The target is an HTH cro/C1-type domain-containing protein from bacteria.

Target sequence: MNMCNPPHPGEFITEIYLEPNGISGRHLAEKLGVAPSTLSRVLRSTYRVSPEMALRLSVAAGRSPESWLAMQGVYDLQVARRHVDLGQVGKLVFS

Starting binder: MSREFSPEEERIARFAVKVYRRNARAVPRDPATQEAVGLQIMALFLPEPTREEALEAFEAALRQ

Folding the sequences together gives this model.
Amino acid sequence: MNMCNPPHPGEFITEIYLEPNGISGRHLAEKLGVAPSTLSRVLRSTYRVSPEMALRLSVAAGRSPESWLAMQGVYDLQVARRHVDLGQVGKLVFS
Amino acid sequence: MSREFSPEEERIARFAVKVYRRNARAVPRDPATQEAVGLQIMALFLPEPTREEALEAFEAALRQ
């Protein structure tokens, strides 16, 4: 399924881990061992979850690193669909 | 039968329903297609449920 509006991992982190538990972004950044500004950009959906961040999130918050990257990948594909011109992309012929 | 879901898993199911609803306009209305899309979204967010568990959680979250 091609979601028109898939969630960035930042939305998931905020709604599943931070808000229900009263955890601040700064507190999570401390647990992750990253700068608060780096995490803030992820939470605002302006910075991607890298493989390193996925590993850190899996330890600090939970889920597999692969789950974090899958969520990011779905989001990234929708962003790319809005910007990539596929009109000149041809199909290979297989025999 | 189905296992009990933790509070975190219930929040994830409600999150998945939110995502489903905001994206559902492009989904054909037939029940089988709606179910398949809901399960795909649930599988993205809820770790390792059986198909029956994922469907149960999705349907329960749809009711609220």
């Amino acid at each position: 399924m091609n979601m028109c509006n898939p969630p960035h991992p930042g939305e998931f982190i905020t709604e599943i881990y931070l808000e229900p538990n009263g955890i601040s972004g700064r507190h999570l950044a401390e647990k992750l061992g990253v700068a608060p500004s780096t995490l803030s950009r992820v939470l605002r959906s302006t910075y991607r979850v890298s493989p390193e961040m996925a590993l850190r999130l899996s330890v600090a918050a939970g889920r597999s690193p692969e789950s974090w990257l899958a969520m990011q990948g779905v989001y990234d594909l929708q962003v790319a669909r809005r910007h990539v011109d596929l009109g000149q992309v041809g199909k290979l012929v297989f025999s | 039968m189905s296992r009990e879901f933790s509070p975190e898993e219930e929040r994830i199911a409600r999150f998945a329903v939110k995502v489903y609803r905001r994206n559902a306009r492009a989904v054909p209305r037939d029940p089988a297609t709606q179910e398949a899309v809901g399960l795909q979204i649930m599988a993205l967010f809820l770790p390792e449920p059986t198909r029956e568990e994922a469907l149960e959680a999705f349907e329960a979250a749809l009711r609220q």

All structures and binding outcomes here are computational predictions, and none has been measured.

Q: What does F45→L do in the binder's second helix?

A: The variant is predicted to bind better. Phenylalanine lies against the target's P7, F12 and M71, with a backbone hydrogen bond to R63. Leucine keeps all of this except the P7 contact, and elsewhere binder V27 comes to rest on target M1. The smaller hydrophobic side chain may let the binder settle more comfortably. This variant becomes the running best.

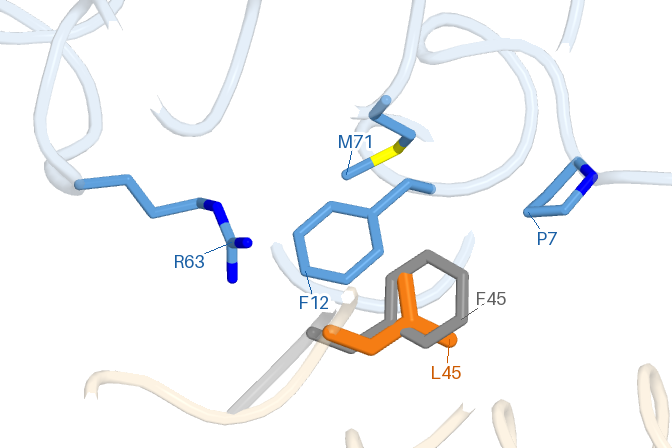
F45→L, with the old side chain in gray, the new one in orange, and target residues P7, F12, R63 and M71 in blue. Throughout, dashed lines are the polar contacts of just the one model drawn; only those that persist from model to model count as bonds in the text.

Q: How does K18→T, in the first helix, fare?

A: Predicted binding is about the same. Lysine forms salt bridges with the target's E11 and E15, while threonine makes no lasting contact. These bridges apparently add little, perhaps because water competes for the charges. The running best keeps K18.

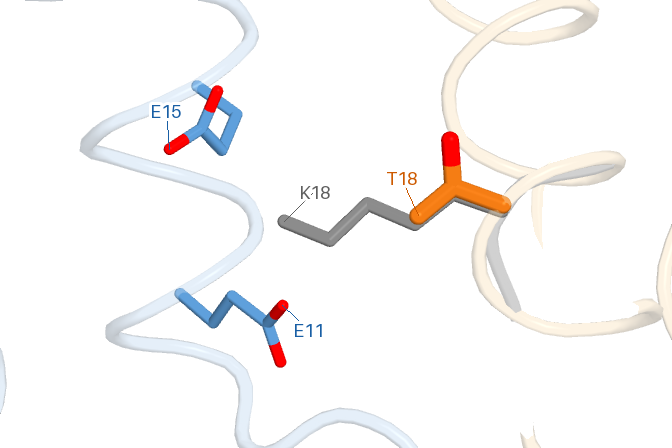
K18→T beside the target's E11 and E15.

Q: What comes of V37→L in the second helix?

A: The modelled interface improves, and the substitution is carried forward. Both side chains touch the target's M1, but leucine reaches farther and may fit the flexible methionine more closely. Binder A26 also gains a contact with target C4, which could contribute.

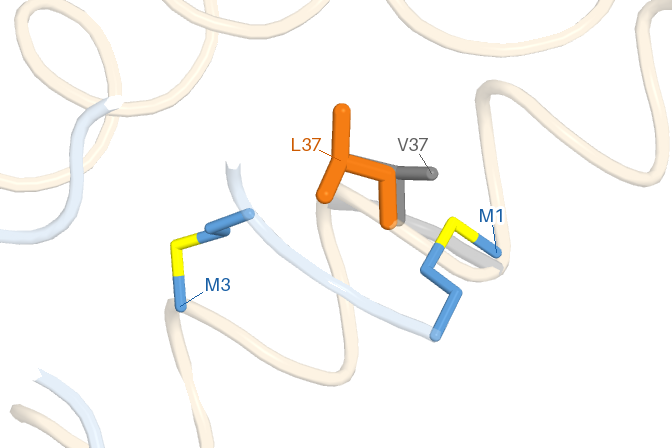
V37→L with target residues M1 and M3.

Q: What happens with F15→G in the first helix?

A: Predicted binding is far weaker. The phenylalanine ring sits among the target's P7, E11, F12, E15 and I16, whereas glycine only grazes E15 and I16. The binder shifts: its V19 and R22 find new partners, but its R11, I12 and K18 lose their contacts with target P20, F12 and E11, respectively. The ring probably anchors the helix, which glycine may also destabilize. F15 stays.

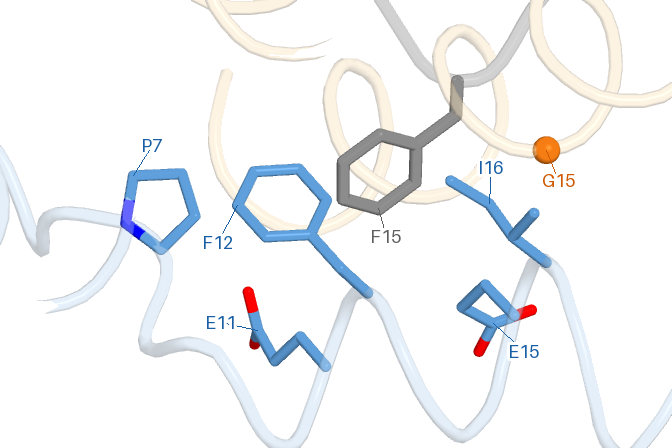
F15→G amid the target's P7, E11, F12, E15 and I16.

Q: What is the effect of P49→L, in a binder loop?

A: The substitution is predicted to be helpful and joins the running best. Neither residue is in steady contact with the target. Elsewhere, binder L44 gains a contact with target M71 and loses its backbone hydrogen bond to R63. Removing proline might relax the loop, but the contacts do not clearly explain the gain.

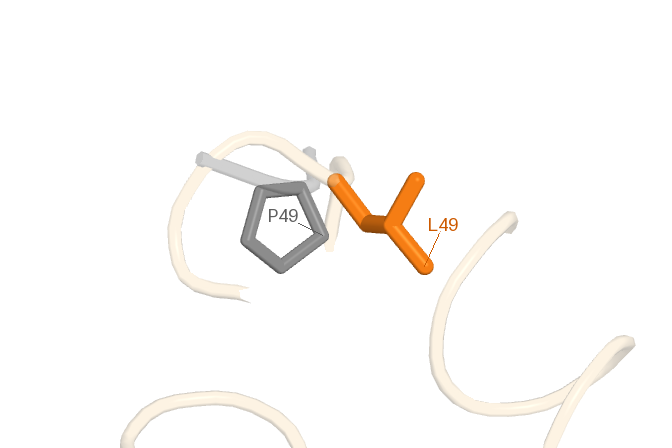
P49→L, with no target residue near enough to be drawn.

Q: How does I41→V, in the second helix, compare?

A: It makes little predicted difference. Valine is a carbon smaller but still meets the target's M3, and binder L44 picks up target P7. Either branched hydrophobic side chain seems sufficient here, and the running best retains I41.

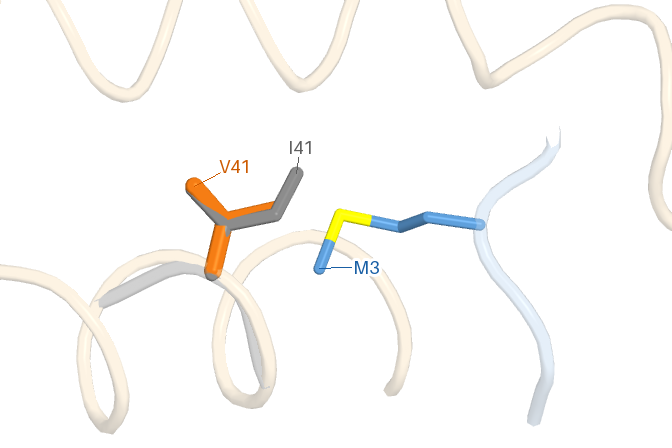
I41→V next to the target's M3.

Q: What about I12→W in the first helix?

A: This variant is predicted to bind far worse. Isoleucine nestles against the target's F12 and I16. Tryptophan touches both and reaches R63 as well, but binder R11 loses its hydrogen bond to the target's I16 backbone. The bulky ring probably crowds a site that suits something smaller, so the added contact brings no net benefit. I12 is kept.

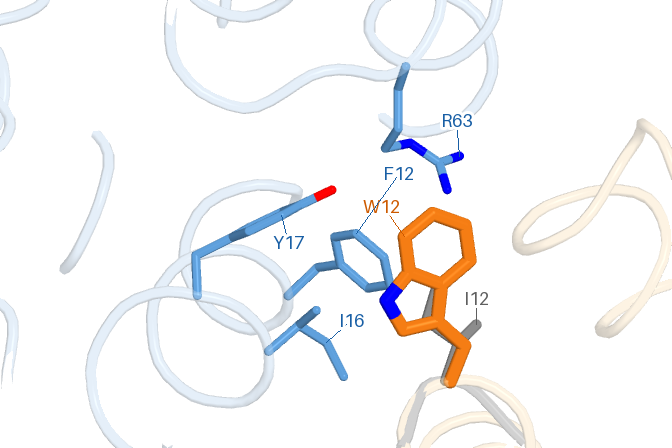
I12→W with target residues F12, I16, Y17 and R63.

Q: How does the design respond to V19→Y in the first helix?

A: The modelled interface deteriorates. Valine rests on the target's P7; tyrosine also contacts P6 and E11 and hydrogen-bonds to E11. Meanwhile, binder R22 loses its hold on target N5 and its hydrogen bonds to the N5 and P6 backbone. Tyrosine seems to make its contacts at its neighbour's expense, and V19 remains.

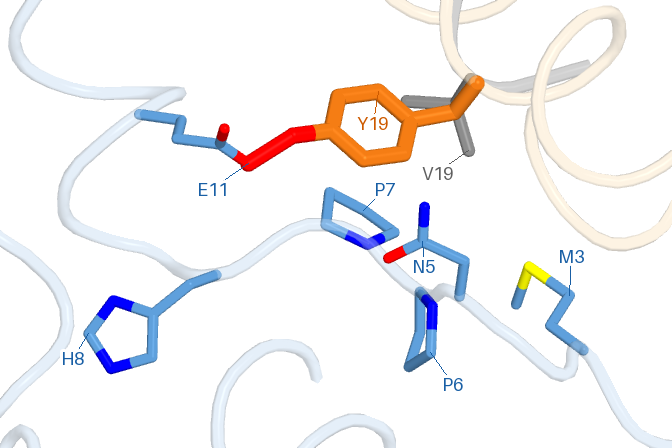
V19→Y near the target's M3, N5, P6, P7, H8 and E11.

Q: What does E8→Q do near the start of the first helix?

A: Predicted binding hardly changes. Glutamate only brushes the target's Y17, and glutamine is similarly loose against I16 and Y17, so charge at this edge seems unimportant. Binder L44 regains its backbone hydrogen bond to target R63, while binder R11 loses its bond to target I16. The substitution is not carried forward.

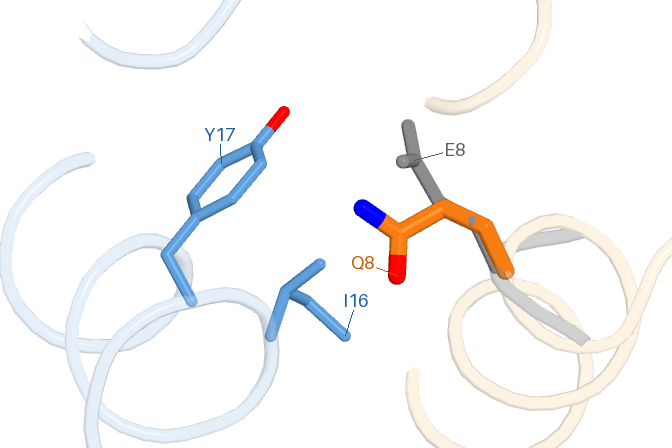
E8→Q alongside target residues I16 and Y17.

Q: What follows from N23→L, late in the first helix?

A: The substitution is predicted to be very harmful. Asparagine lies against the target's M3 and N5 and hydrogen-bonds to the backbone of C4 and N5. Leucine, though similar in size and touching the same residues, cannot form those bonds, which probably leaves backbone groups without partners. Binder A26 also loses target C4, and new contacts from binder Q40 and L44 to target M3 do not compensate. N23 stays.

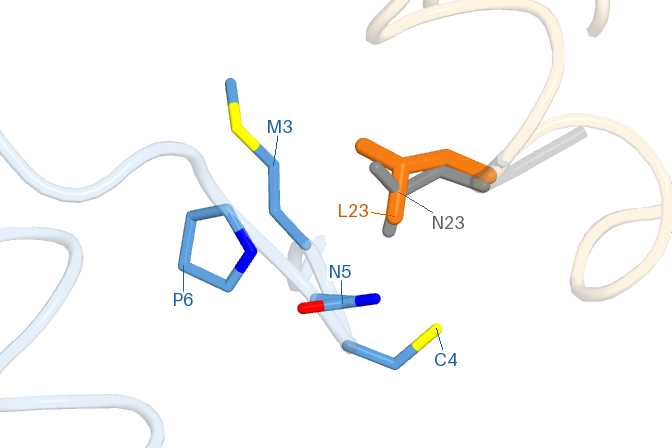
N23→L against the target's M3, C4, N5 and P6.

Q: How does the neighbouring substitution R22→Y turn out?

A: Predicted binding is weaker. Arginine lies along the target's N5, hydrogen-bonds to the backbone of N5 and P6, and forms a salt bridge with E11. With tyrosine, only a backbone hydrogen bond with N5 is present, although binder L44 gains target P7. The ring apparently cannot replace a long, charged side chain that links the target's loop and helix. The running best keeps R22.

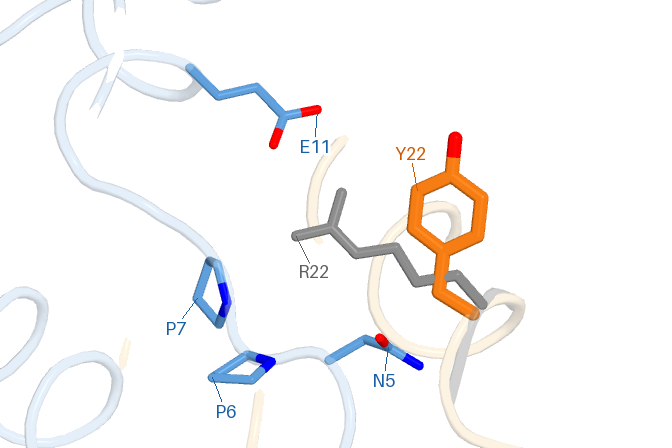
R22→Y with target residues N5, P6, P7 and E11.

Q: What is the result of T33→S in the second helix?

A: The variant is predicted to bind about equally well. Threonine touches the target's M1, and serine, lacking the methyl group, scarcely reaches it. That contact appears dispensable, perhaps because other binder residues also surround the methionine. T33 is retained.

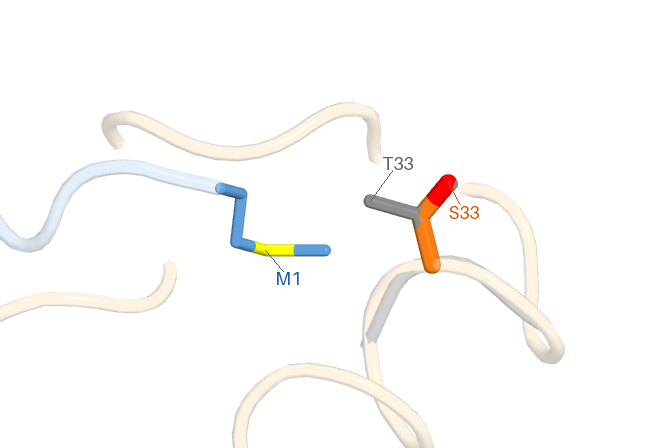
T33→S beside the target's M1.

Q: What happens with R11→H in the first helix?

A: The modelled interface is about as good as before. Arginine hydrogen-bonds to the target's I16 backbone and leans on P20; histidine gives up the bond but touches both residues. This suggests that the bond is not essential, and that its loss alone is unlikely to explain the result of I12→W. R11 remains in place.

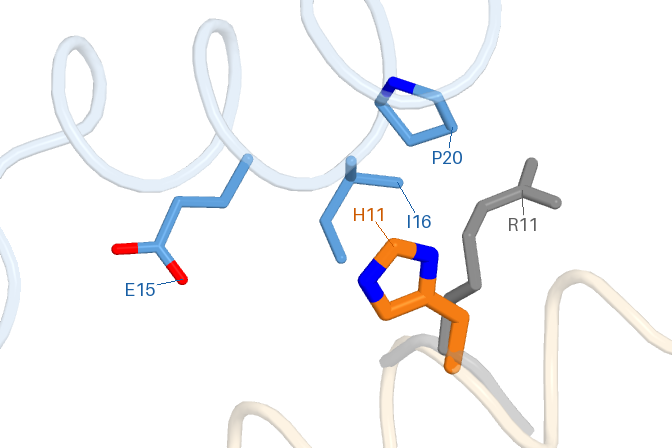
R11→H near target residues E15, I16 and P20.

Q: How does Q40→E fare in the second helix?

A: It is predicted to be harmless, with no gain. Like glutamine, glutamate lies against the target's M1 and hydrogen-bonds to its backbone, while binder T33 slips away from that methionine. A negative charge seems tolerated here. The running best is unchanged.

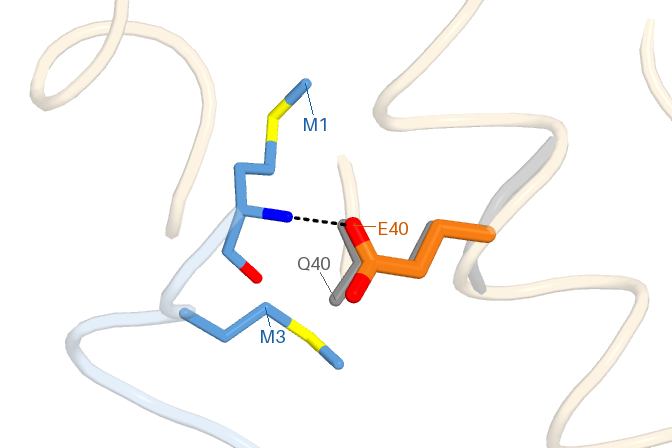
Q40→E with the target's M1 and M3.

Q: And Q40→W at the same position?

A: Predicted binding stays roughly level. Tryptophan loses the hydrogen bond but spreads across the target's M1, M3 and V74. At the same time, binder V27 and T33 lose target M1, and binder L44 loses target M71. The gains and losses may cancel, and Q40 stays.

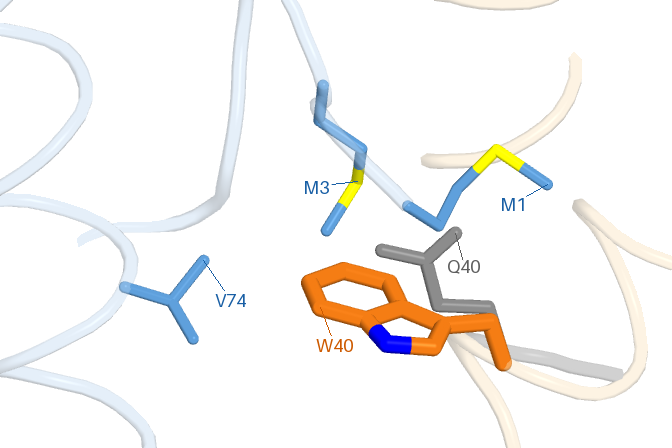
Q40→W among target residues M1, M3 and V74.

Q: What does Q40→R do there?

A: This variant is also predicted to bind about as well as the running best, which keeps glutamine. Arginine preserves the hydrogen bond to the target's M1 backbone, though neither it nor binder T33 now sits snugly against that residue. With acidic, aromatic and basic side chains all tolerated, position 40 appears permissive.

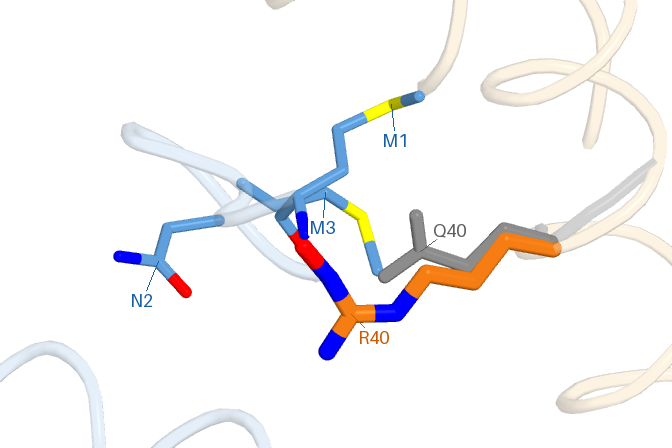
Q40→R beside the target's M1, N2 and M3.

Q: What comes of N23→R in the first helix?

A: The modelled interface deteriorates sharply. Arginine contacts the target's M3, C4 and N5, but hydrogen-bonds to the backbone of N2 and C4 instead of C4 and N5. Binder R22 loses its bonds to the target's backbone and binder A26 loses target C4, although binder Q40 and L44 gain target M3. Together with N23→L, this suggests that the site needs both hydrogen bonding and a short reach. N23 is kept.

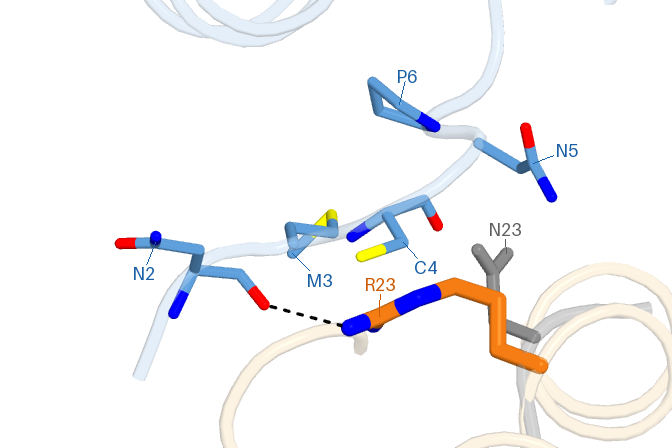
N23→R with target residues N2, M3, C4, N5 and P6.

Q: How does A26→L, at the end of the first helix, compare?

A: Predicted binding is essentially unchanged. Alanine fits against the target's C4, whereas leucine only skims C4 and N5. Binder R22 adds a backbone hydrogen bond with target N5, and binder L44 reaches target P7, which may offset the looser fit. A26 stays.

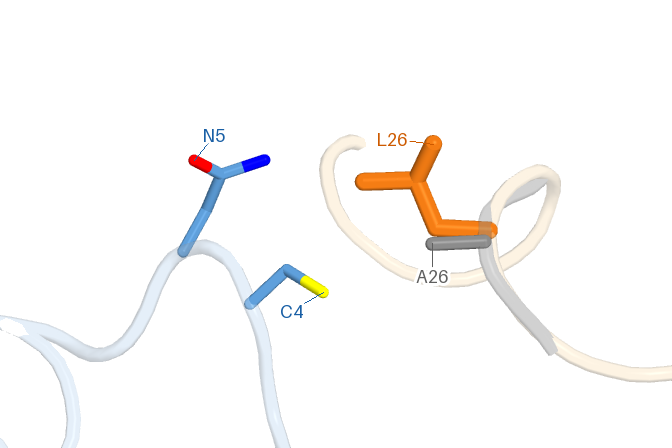
A26→L next to the target's C4 and N5.

Q: Which design is best overall?

A: It carries F45→L + V37→L + P49→L. It is predicted to bind far better than the starting binder, and its interface is modelled with confidence.

Final binder: MSREFSPEEERIARFAVKVYRRNARAVPRDPATQEALGLQIMALLLPELTREEALEAFEAALRQ

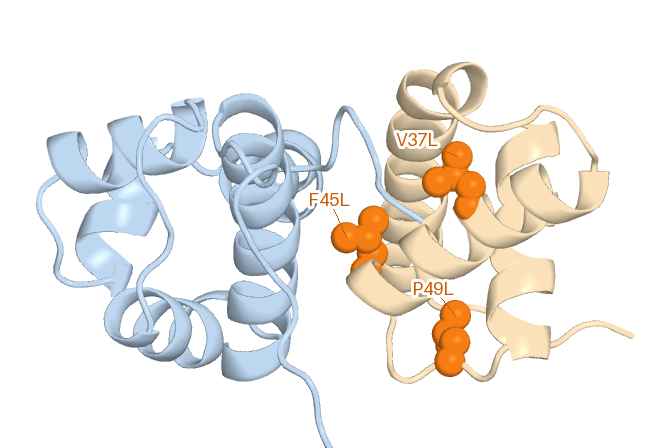
The final complex, with the target in pale blue, the binder in pale orange, and the side chains changed by F45→L + V37→L + P49→L as orange spheres.

Q: What does this target want from a binder?

A: In the binder's first helix, the predictions favor phenylalanine at 15, filling the patch around the target's P7, F12 and I16, flanked by modest hydrophobic side chains at 12 and 19. The target's loop backbone from C4 to P6 calls for well-placed polar partners: a short amide at binder position 23 and arginine at 22, which also pairs with target E11.

In the second helix, they favor aliphatic side chains: leucine at 37 against target M1, isoleucine or valine at 41 against target M3, and leucine at 45 against target F12 and M71. Binder L44 covers target A70, M71 and V74, though no variant tests it. Leucine is also preferred to proline at binder loop position 49, for unclear reasons.

Binder positions 8, 11, 18, 26, 33 and 40 tolerate the substitutions tried. The predictions argue against removing the side chain at 15, placing large aromatic rings at 12 or 19, and disturbing the hydrogen bonds that 22 and 23 make to the target's backbone.